Recognition of a bacterial winged helix-turn-helix transcriptional regulator by an antibody Fv

Target sequence: MHNSTSITSRKSLTNISWLTTAFKALSDPTRLRILRLLAANKAEMCVCEFVDVHQVRQYTVSRALGLLEQAGLVLGQKEGRWVYYSLANQDDTVIASLYTLVTSISEADEVFLLDQERFQKRMALREDGRCIVGIQTRDLIER

Starting Fv, heavy and light variable domains: VH: EVQLVESGGGLIQPGGSLRLSCAASGLTVSHNEMHWVRQAPGKGLEWVSVLYIAGETYYADSVKGRFTISRNNSKNTLYLQMNSLRAEDTAIYYCARFATWGLDSWGQGTLVTVSS VL: DIQMTQSPSSVSASVGDRVTITCRASQGIYNYLAWYQQKPGKAPQLLIYAADTLESGVPPRFSGSGSGTDFTLTITSLQPEDFASYYCQQTLDDDSDTFGGGTKVEIK

Backbone model:
Amino acid sequence: MHNSTSITSRKSLTNISWLTTAFKALSDPTRLRILRLLAANKAEMCVCEFVDVHQVRQYTVSRALGLLEQAGLVLGQKEGRWVYYSLANQDDTVIASLYTLVTSISEADEVFLLDQERFQKRMALREDGRCIVGIQTRDLIER
Amino acid sequence: EVQLVESGGGLIQPGGSLRLSCAASGLTVSHNEMHWVRQAPGKGLEWVSVLYIAGETYYADSVKGRFTISRNNSKNTLYLQMNSLRAEDTAIYYCARFATWGLDSWGQGTLVTVSS
Amino acid sequence: DIQMTQSPSSVSASVGDRVTITCRASQGIYNYLAWYQQKPGKAPQLLIYAADTLESGVPPRFSGSGSGTDFTLTITSLQPEDFASYYCQQTLDDDSDTFGGGTKVEIK
């Protein structure tokens, strides 16, 4: 195996303790919806965009992203005044399997379909593919 | 325009039950964070309960175990089932929609009176 | 739960007066605070959100300030339609949205 991404050292990180941390991070509706949205769309998103998409309060989104990042499931990168969150460790086989799992889940009450619909509406507010406006919740939920 | 219309209030004896309804138009109940807030006569506002889009529910300590918030998506209606009613539950009950920063849409309220 | 302490409980004022209402949270809530106005016999209406942002249609004589634990609603030139009850609400917690006790603004 060629060692292009330090994958050998990460095999020690996929022990039972690490895996239980990842599952605990996903045992929450908001954190699950955030990770699924990122994985399904291969997206990078700001806090305000998650608020608009998921209709979850800003503090709750921020806390959820912090817990996902602490678990190694997402990564925030500052770009100007915005922090963009995306999937972490897409090269790690176990973590990639978790991303596949969350995109495979269906929900009877359509919450994932609503998230996807609002995601498309929110992405249309970008300029040159980047965030330029804050929370627009009312415009998105009145439609 | 958003319109929320509560109904189902009335006079009930202590220990009784009532179910309040909130019929919505101009918004979809299952797509919104929905709340119940009450106001005893001559008193302030008291938060009662919330139902989130993904189905989570929370209650004020004063009503936990006695009240249940729910919705019927096909009727676009929010409910508050109130059991084991007490005199201190006497209030006008409002349904309201929370839009990220605050309760920006309110119904007119329905009066519940718990008296022997 | 985050307790919200609002003061004063009532204030008597004249048209044109400056009125200040305060609200204190039992712990830091950043700027997650809303203010509501309630006229007699009516449902409350959202007045200010995020501590300092006026709801659409709210006159500029209303202002909000503060962050953390201490918040203020100010009416800079009281008008006849402003005689009402005012409530703060913390909007930080997703499992409880407690209100302050209210402030009744009355004509002097």

The site is largely helical and rich in arginine. On one side, target R57 forms salt bridges with heavy E33 and light D97, while neighbouring Y59 lies against light Y30, Y32 and L92. On the other, heavy CDR-H3 meets target I135, T137 and R138, the last paired with heavy D104 and light E55. Residues are numbered sequentially along each chain, not by an antibody convention. Nothing here comes from a binding measurement; every structure and effect is predicted.

Under light Y32->F/D93->E, the interface is predicted to become far weaker than in the starting design. In CDR-L1, Y32 rests on target Q58 and Y59 and hydrogen bonds to the Y59 backbone; in CDR-L3, D93 has a backbone hydrogen bond with target R57. The variant removes a hydroxyl and lengthens an acid, but yields no reliable pose to show which matters.

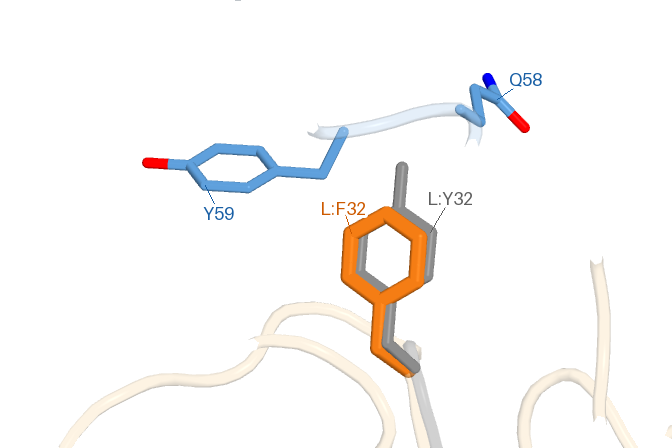
Light Y32->F near target Q58 and Y59, with the variant laid onto the earlier pose, the old side chain gray, the new one orange and target residues blue. Throughout, dashed lines are the polar contacts of just the one model drawn; the text counts only contacts that most of the models share.

Heavy R97->K leaves the modelled hold on the target far looser. This CDR-H3 arginine lies against target I141 and forms a salt bridge with E142. Lysine keeps the charge, yet the complex cannot be placed with confidence, suggesting that the reach or broad hydrogen-bonding head of arginine is needed.

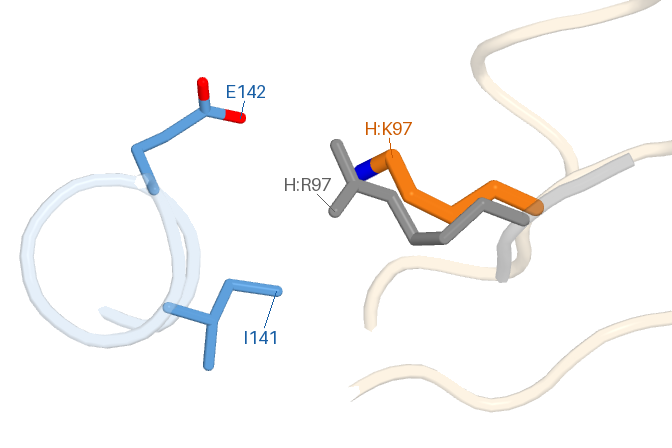
Heavy R97->K beside target I141 and E142.

The light Y32->F/L92->Y variant is expected to associate far less readily than the starting design. Both original residues touch target Y59, and again no dependable pose emerges. The recurrence casts suspicion on F32 without isolating it, since a larger ring at CDR-L3 position 92 could also crowd the site.

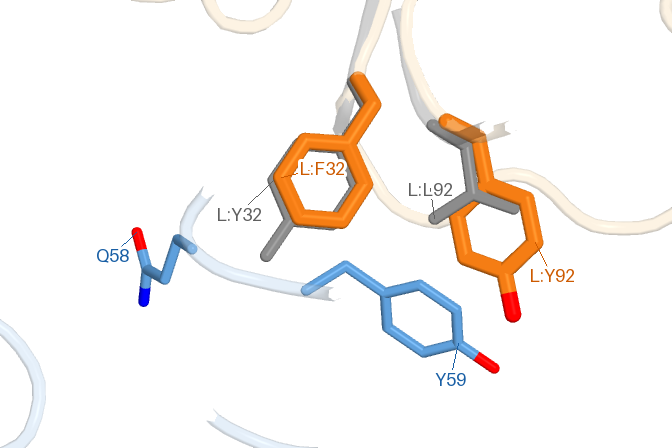
Light Y32->F/L92->Y laid onto the earlier pose, with target Q58 and Y59.

Under heavy E56->Q, the predicted interface becomes stronger, and this variant becomes the current lead. The CDR-H2 residue sits against target P29 before and after, so the contacts do not explain the gain. Proline offers no countercharge, and a neutral amide may be cheaper than a carboxylate to withdraw partly from water.

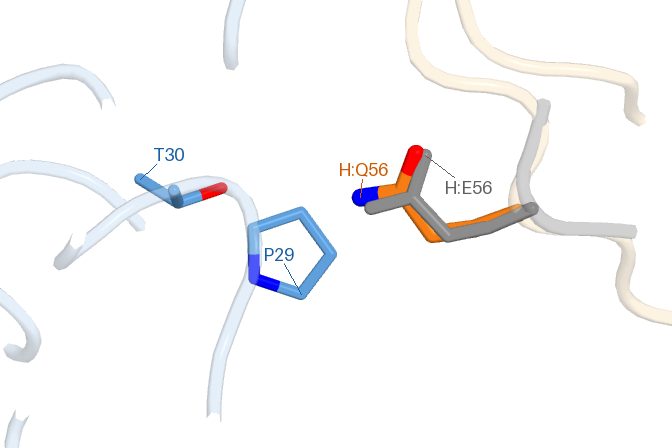
Heavy E56->Q beside target P29 and T30.

Light Y30->W/Y32->H leaves the computed hold looser than that of the current lead. Tryptophan preserves the contact of position 30 with target Y59, while histidine at 32 keeps Q58 but loses Y59. The cost could lie in the bulkier indole, the histidine or their combination.

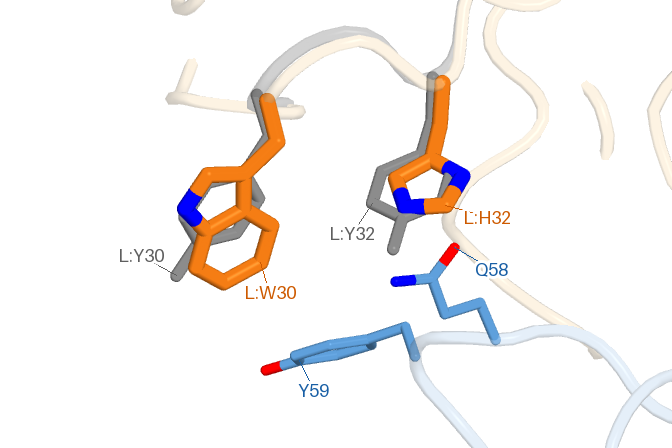
Light Y30->W/Y32->H with target Q58 and Y59.

The heavy T100->V variant is predicted to associate about as readily as the current lead, and is not kept. In that lead, the CDR-H3 threonine only grazes target T137. Valine, similar in shape but with a methyl in place of the hydroxyl, nestles against V51, I135 and T137. The patch accepts a nonpolar group, although the added contact brings no evident gain.

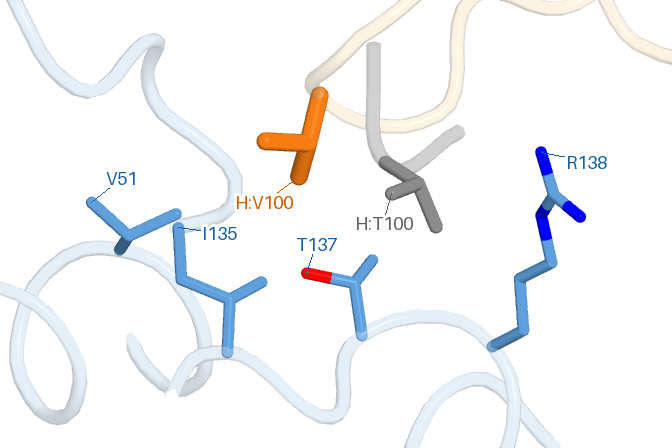
Heavy T100->V among target V51, I135, T137 and R138.

Under heavy Y52->N/light T91->V, the modelled interface becomes weaker. Heavy Y52, in CDR-H2, brushes target R57, whereas asparagine makes no lasting contact. Light position 91 keeps its backbone hydrogen bond to R57. Nearby, light D93 takes over the hydrogen bond to target T60 from light D94 and pairs with R63, while heavy I53 leaves target L114. Neither substitution can be blamed separately.

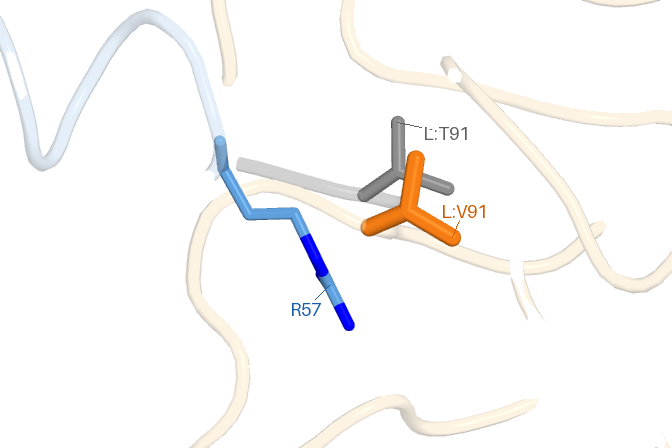
Light T91->V beside target R57.

Light Y32->E leaves the predicted hold about as it was, and the lead stands. Glutamate only skims target Q58, and both it and light Y30 are out of contact with Y59. In this background, then, the tyrosine appears dispensable, and lost packing on Y59 is not enough to explain the earlier declines involving position 32.

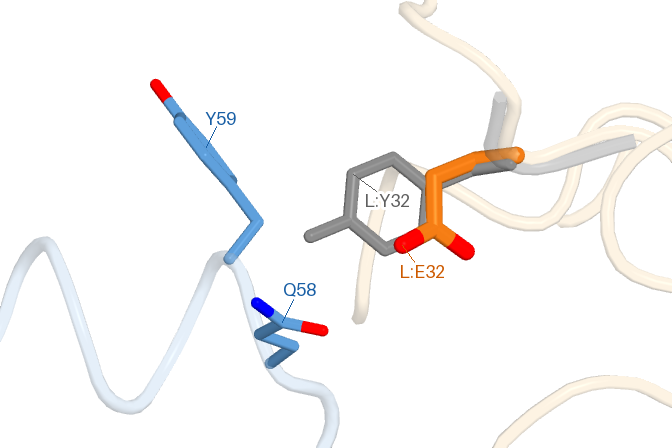
Light Y32->E near target Q58 and Y59.

The light Y30->F/D95->S variant is expected to associate much like the current lead and is set aside. Phenylalanine still rests on target Y59, suggesting that the hydroxyl is unnecessary, and CDR-L3 position 95 has no stable contact in either form. Light D94 settles against target R57 as light D93 loses its backbone bond there, and heavy I53 parts from L114.

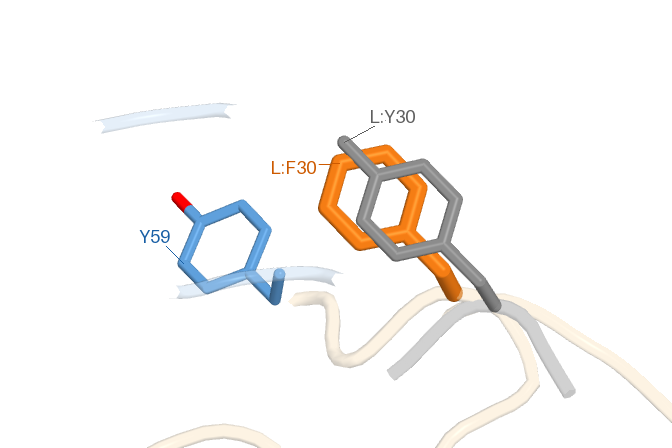
Light Y30->F beside target Y59.

Under heavy A99->S/light Y30->F, the computed interface becomes neither clearly stronger nor weaker, so neither substitution is retained. In CDR-H3, serine replaces the simple packing of alanine on target R138 with a hydrogen bond, while phenylalanine again keeps Y59. The new bond may only repay the cost of taking a hydroxyl out of water.

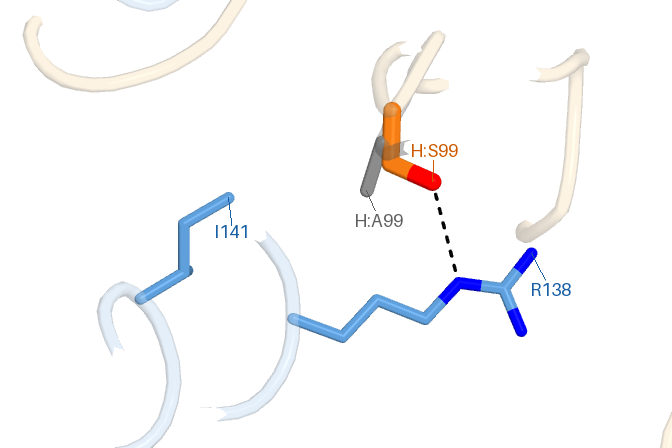
Heavy A99->S near target R138 and I141.

Light N31->K leaves the modelled hold looser. Neither residue at this CDR-L1 position engages the target steadily, and adjacent light Y32 even gains a hydrogen bond to Q58. The contacts offer no explanation, although added positive charge may be unwelcome near an arginine-rich surface.

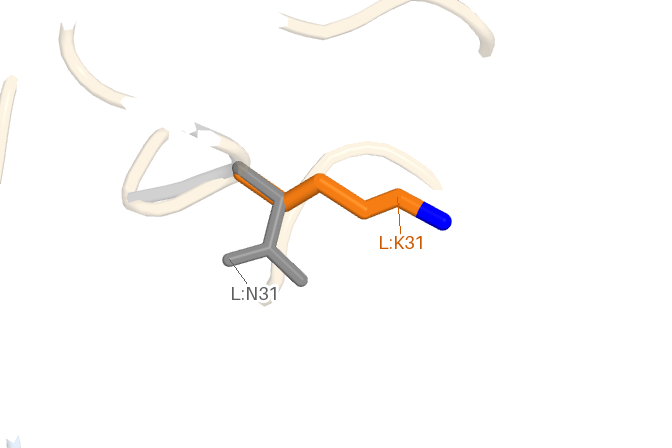
Light N31->K, with no target residue close enough to be drawn.

The heavy Y52->L/A99->S variant is predicted to associate more readily and becomes the current lead, carrying Q56 with it. Leucine gives up the faint contact with target R57, and serine lightly touches T137, R138 and I141. Light D93 now lies against target Y59, pairs with R63 and replaces light D94 at T60, while heavy I53 leaves L114. Much of this rearrangement also accompanies the weaker variant containing heavy N52, so it cannot alone account for the gain. The earlier neutral result with S99 hints at a role for L52, but neither is tested singly.

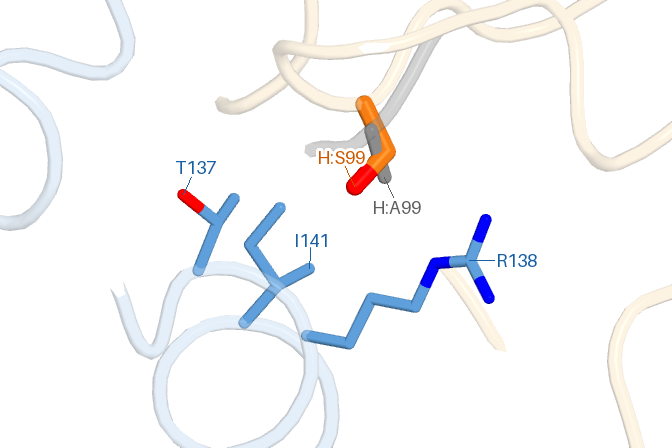
Heavy A99->S near target T137, R138 and I141.

Under light Y30->D/L92->G, the predicted interface becomes weaker. Both positions exchange packing on target Y59 for hydrogen bonds to it, with glycine bonding backbone to backbone, and the backbone of light I29 joins in. Light D93, however, loses Y59 and T60. The polar contacts apparently do not make up for the lost nonpolar surface and the disturbance of CDR-L3.

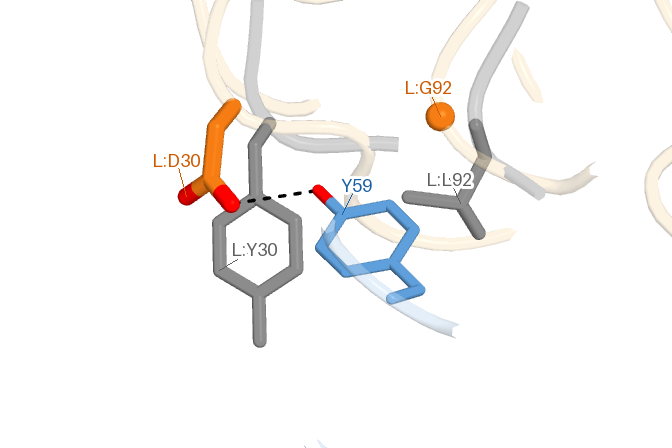
Light Y30->D/L92->G at target Y59, with the old binder laid onto the new pose.

Heavy N32->G/T100->V leaves the computed hold tighter, and both substitutions pass into the current lead. Valine trades a hydrogen bond to target T137 for packing on V51, Q55 and T137. Position 32, in CDR-H1, has no persistent contact before or after, but target R143 is newly engaged: heavy L27 lies against it, heavy T28 bonds with it backbone to backbone, and heavy R97 bonds to its backbone. Glycine may let CDR-H1 adjust toward R143. Valine alone is neutral in an earlier lead, which points to glycine or the combination without settling the matter.

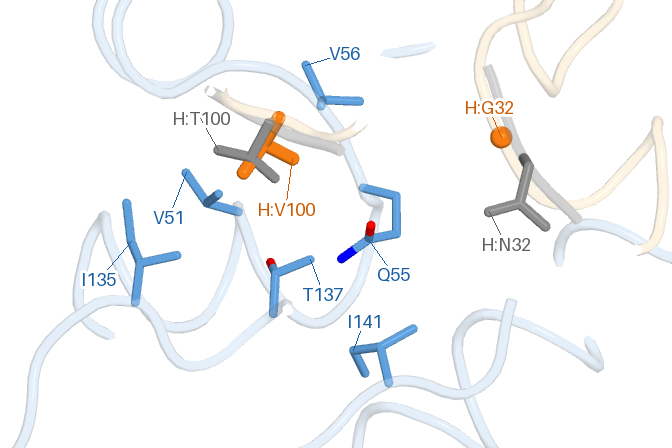
Heavy N32->G/T100->V with target V51, Q55, V56, I135, T137 and I141.

The light L92->V/D94->Y variant is expected to associate less readily than the current lead. Valine still contacts target Y59, but where aspartate lies against R57, tyrosine only brushes R57 and T60. The contacts of heavy L27, T28 and R97 with target R143 also disappear. Removing an acid beside arginine is a plausible cost, though the shorter side chain at 92 may contribute.

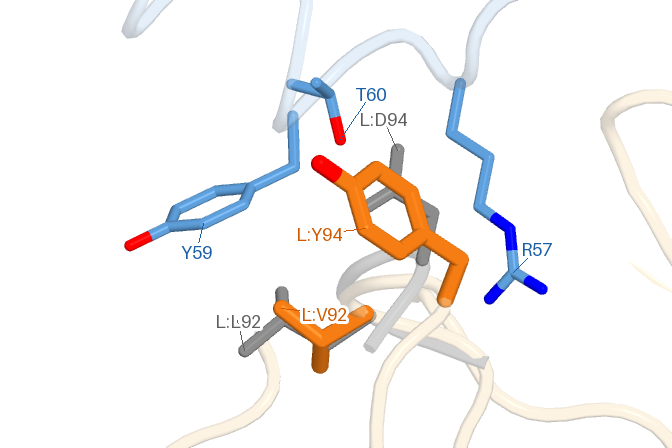
Light L92->V/D94->Y with target R57, Y59 and T60.

Under heavy V100->F/W101->V, the modelled interface becomes weaker. Phenylalanine leaves target V51 and Q55 to lie on I135, T137 and R138, while position 101 shifts from I135 to R138. Both side chains remain hydrophobic, so the loss suggests that this part of CDR-H3 fits better with the small residue first and the large ring second.

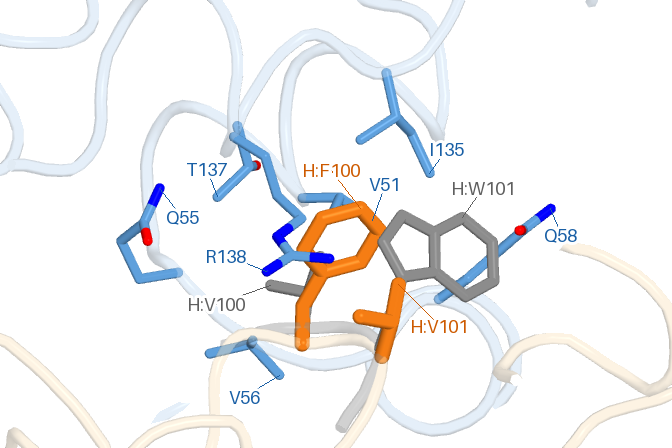
Heavy V100->F/W101->V among target V51, Q55, I135, T137 and R138.

Heavy F98->S/light E55->L leaves the predicted hold far looser. In CDR-H3, serine loses the contact that the phenyl ring makes with target R57. In CDR-L2, leucine cannot replace the salt bridge to R138 and scarcely reaches it. Heavy L27, T28 and R97 also release target R143. Both central arginines lose a partner at once, which probably explains the size of the decline, though the shares cannot be separated.

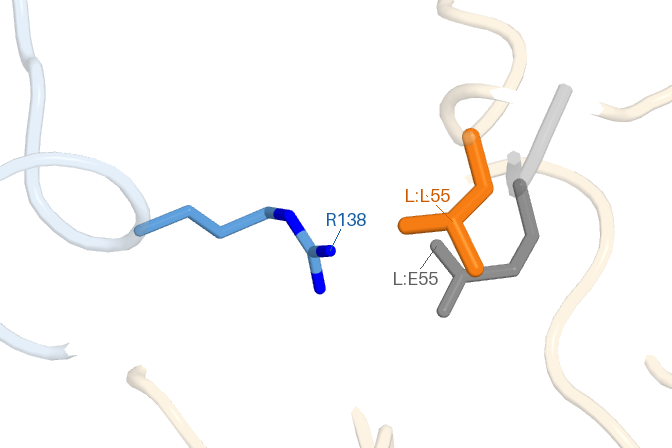
Light E55->L beside target R138.

The best design overall carries heavy N32->G/Y52->L/E56->Q/A99->S/T100->V with the light chain unchanged. Its interface is modelled with confidence, and it is predicted to bind far better than the starting Fv.

Final sequence: VH: EVQLVESGGGLIQPGGSLRLSCAASGLTVSHGEMHWVRQAPGKGLEWVSVLLIAGQTYYADSVKGRFTISRNNSKNTLYLQMNSLRAEDTAIYYCARFSVWGLDSWGQGTLVTVSS VL: DIQMTQSPSSVSASVGDRVTITCRASQGIYNYLAWYQQKPGKAPQLLIYAADTLESGVPPRFSGSGSGTDFTLTITSLQPEDFASYYCQQTLDDDSDTFGGGTKVEIK

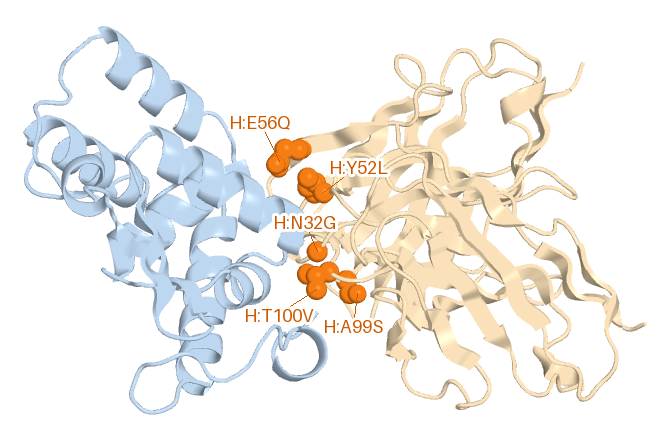
The final complex, with the target pale blue, the binder pale orange and side chains that differ from the start shown as orange spheres.

For this target, the predictions favor a binder that surrounds arginines with acids and supporting packing. Target R57 is served by heavy E33 and light D97, together with the ring of heavy F98 and light D94. Target R138 pairs with light E55 and heavy D104, with a hydrogen bond from heavy S99, and target R63 pairs with light D93. Arginine is preferred at heavy 97, even though it ends up near the like charge of target R143, which also meets CDR-H1 and heavy D104.

Between these charges, the models favor fitted nonpolar surfaces: a compact residue at heavy 100 against target V51 and T137, tryptophan at heavy 101 against I135, and tyrosine or phenylalanine at light 30 with leucine at light 92 against Y59. Neutral glutamine suits heavy 56 beside target P29. Heavy G32 and L52 belong to favorable pairs despite making no steady contact, and light 32 tolerates glutamate.

The predictions argue against lysine at heavy 97 or light 31, reversing the sizes at heavy 100 and 101, trading the packing on target Y59 for hydrogen bonds, and stripping partners from R57 and R138. Phenylalanine at light 32 also warrants caution, although it is only ever tested alongside another substitution.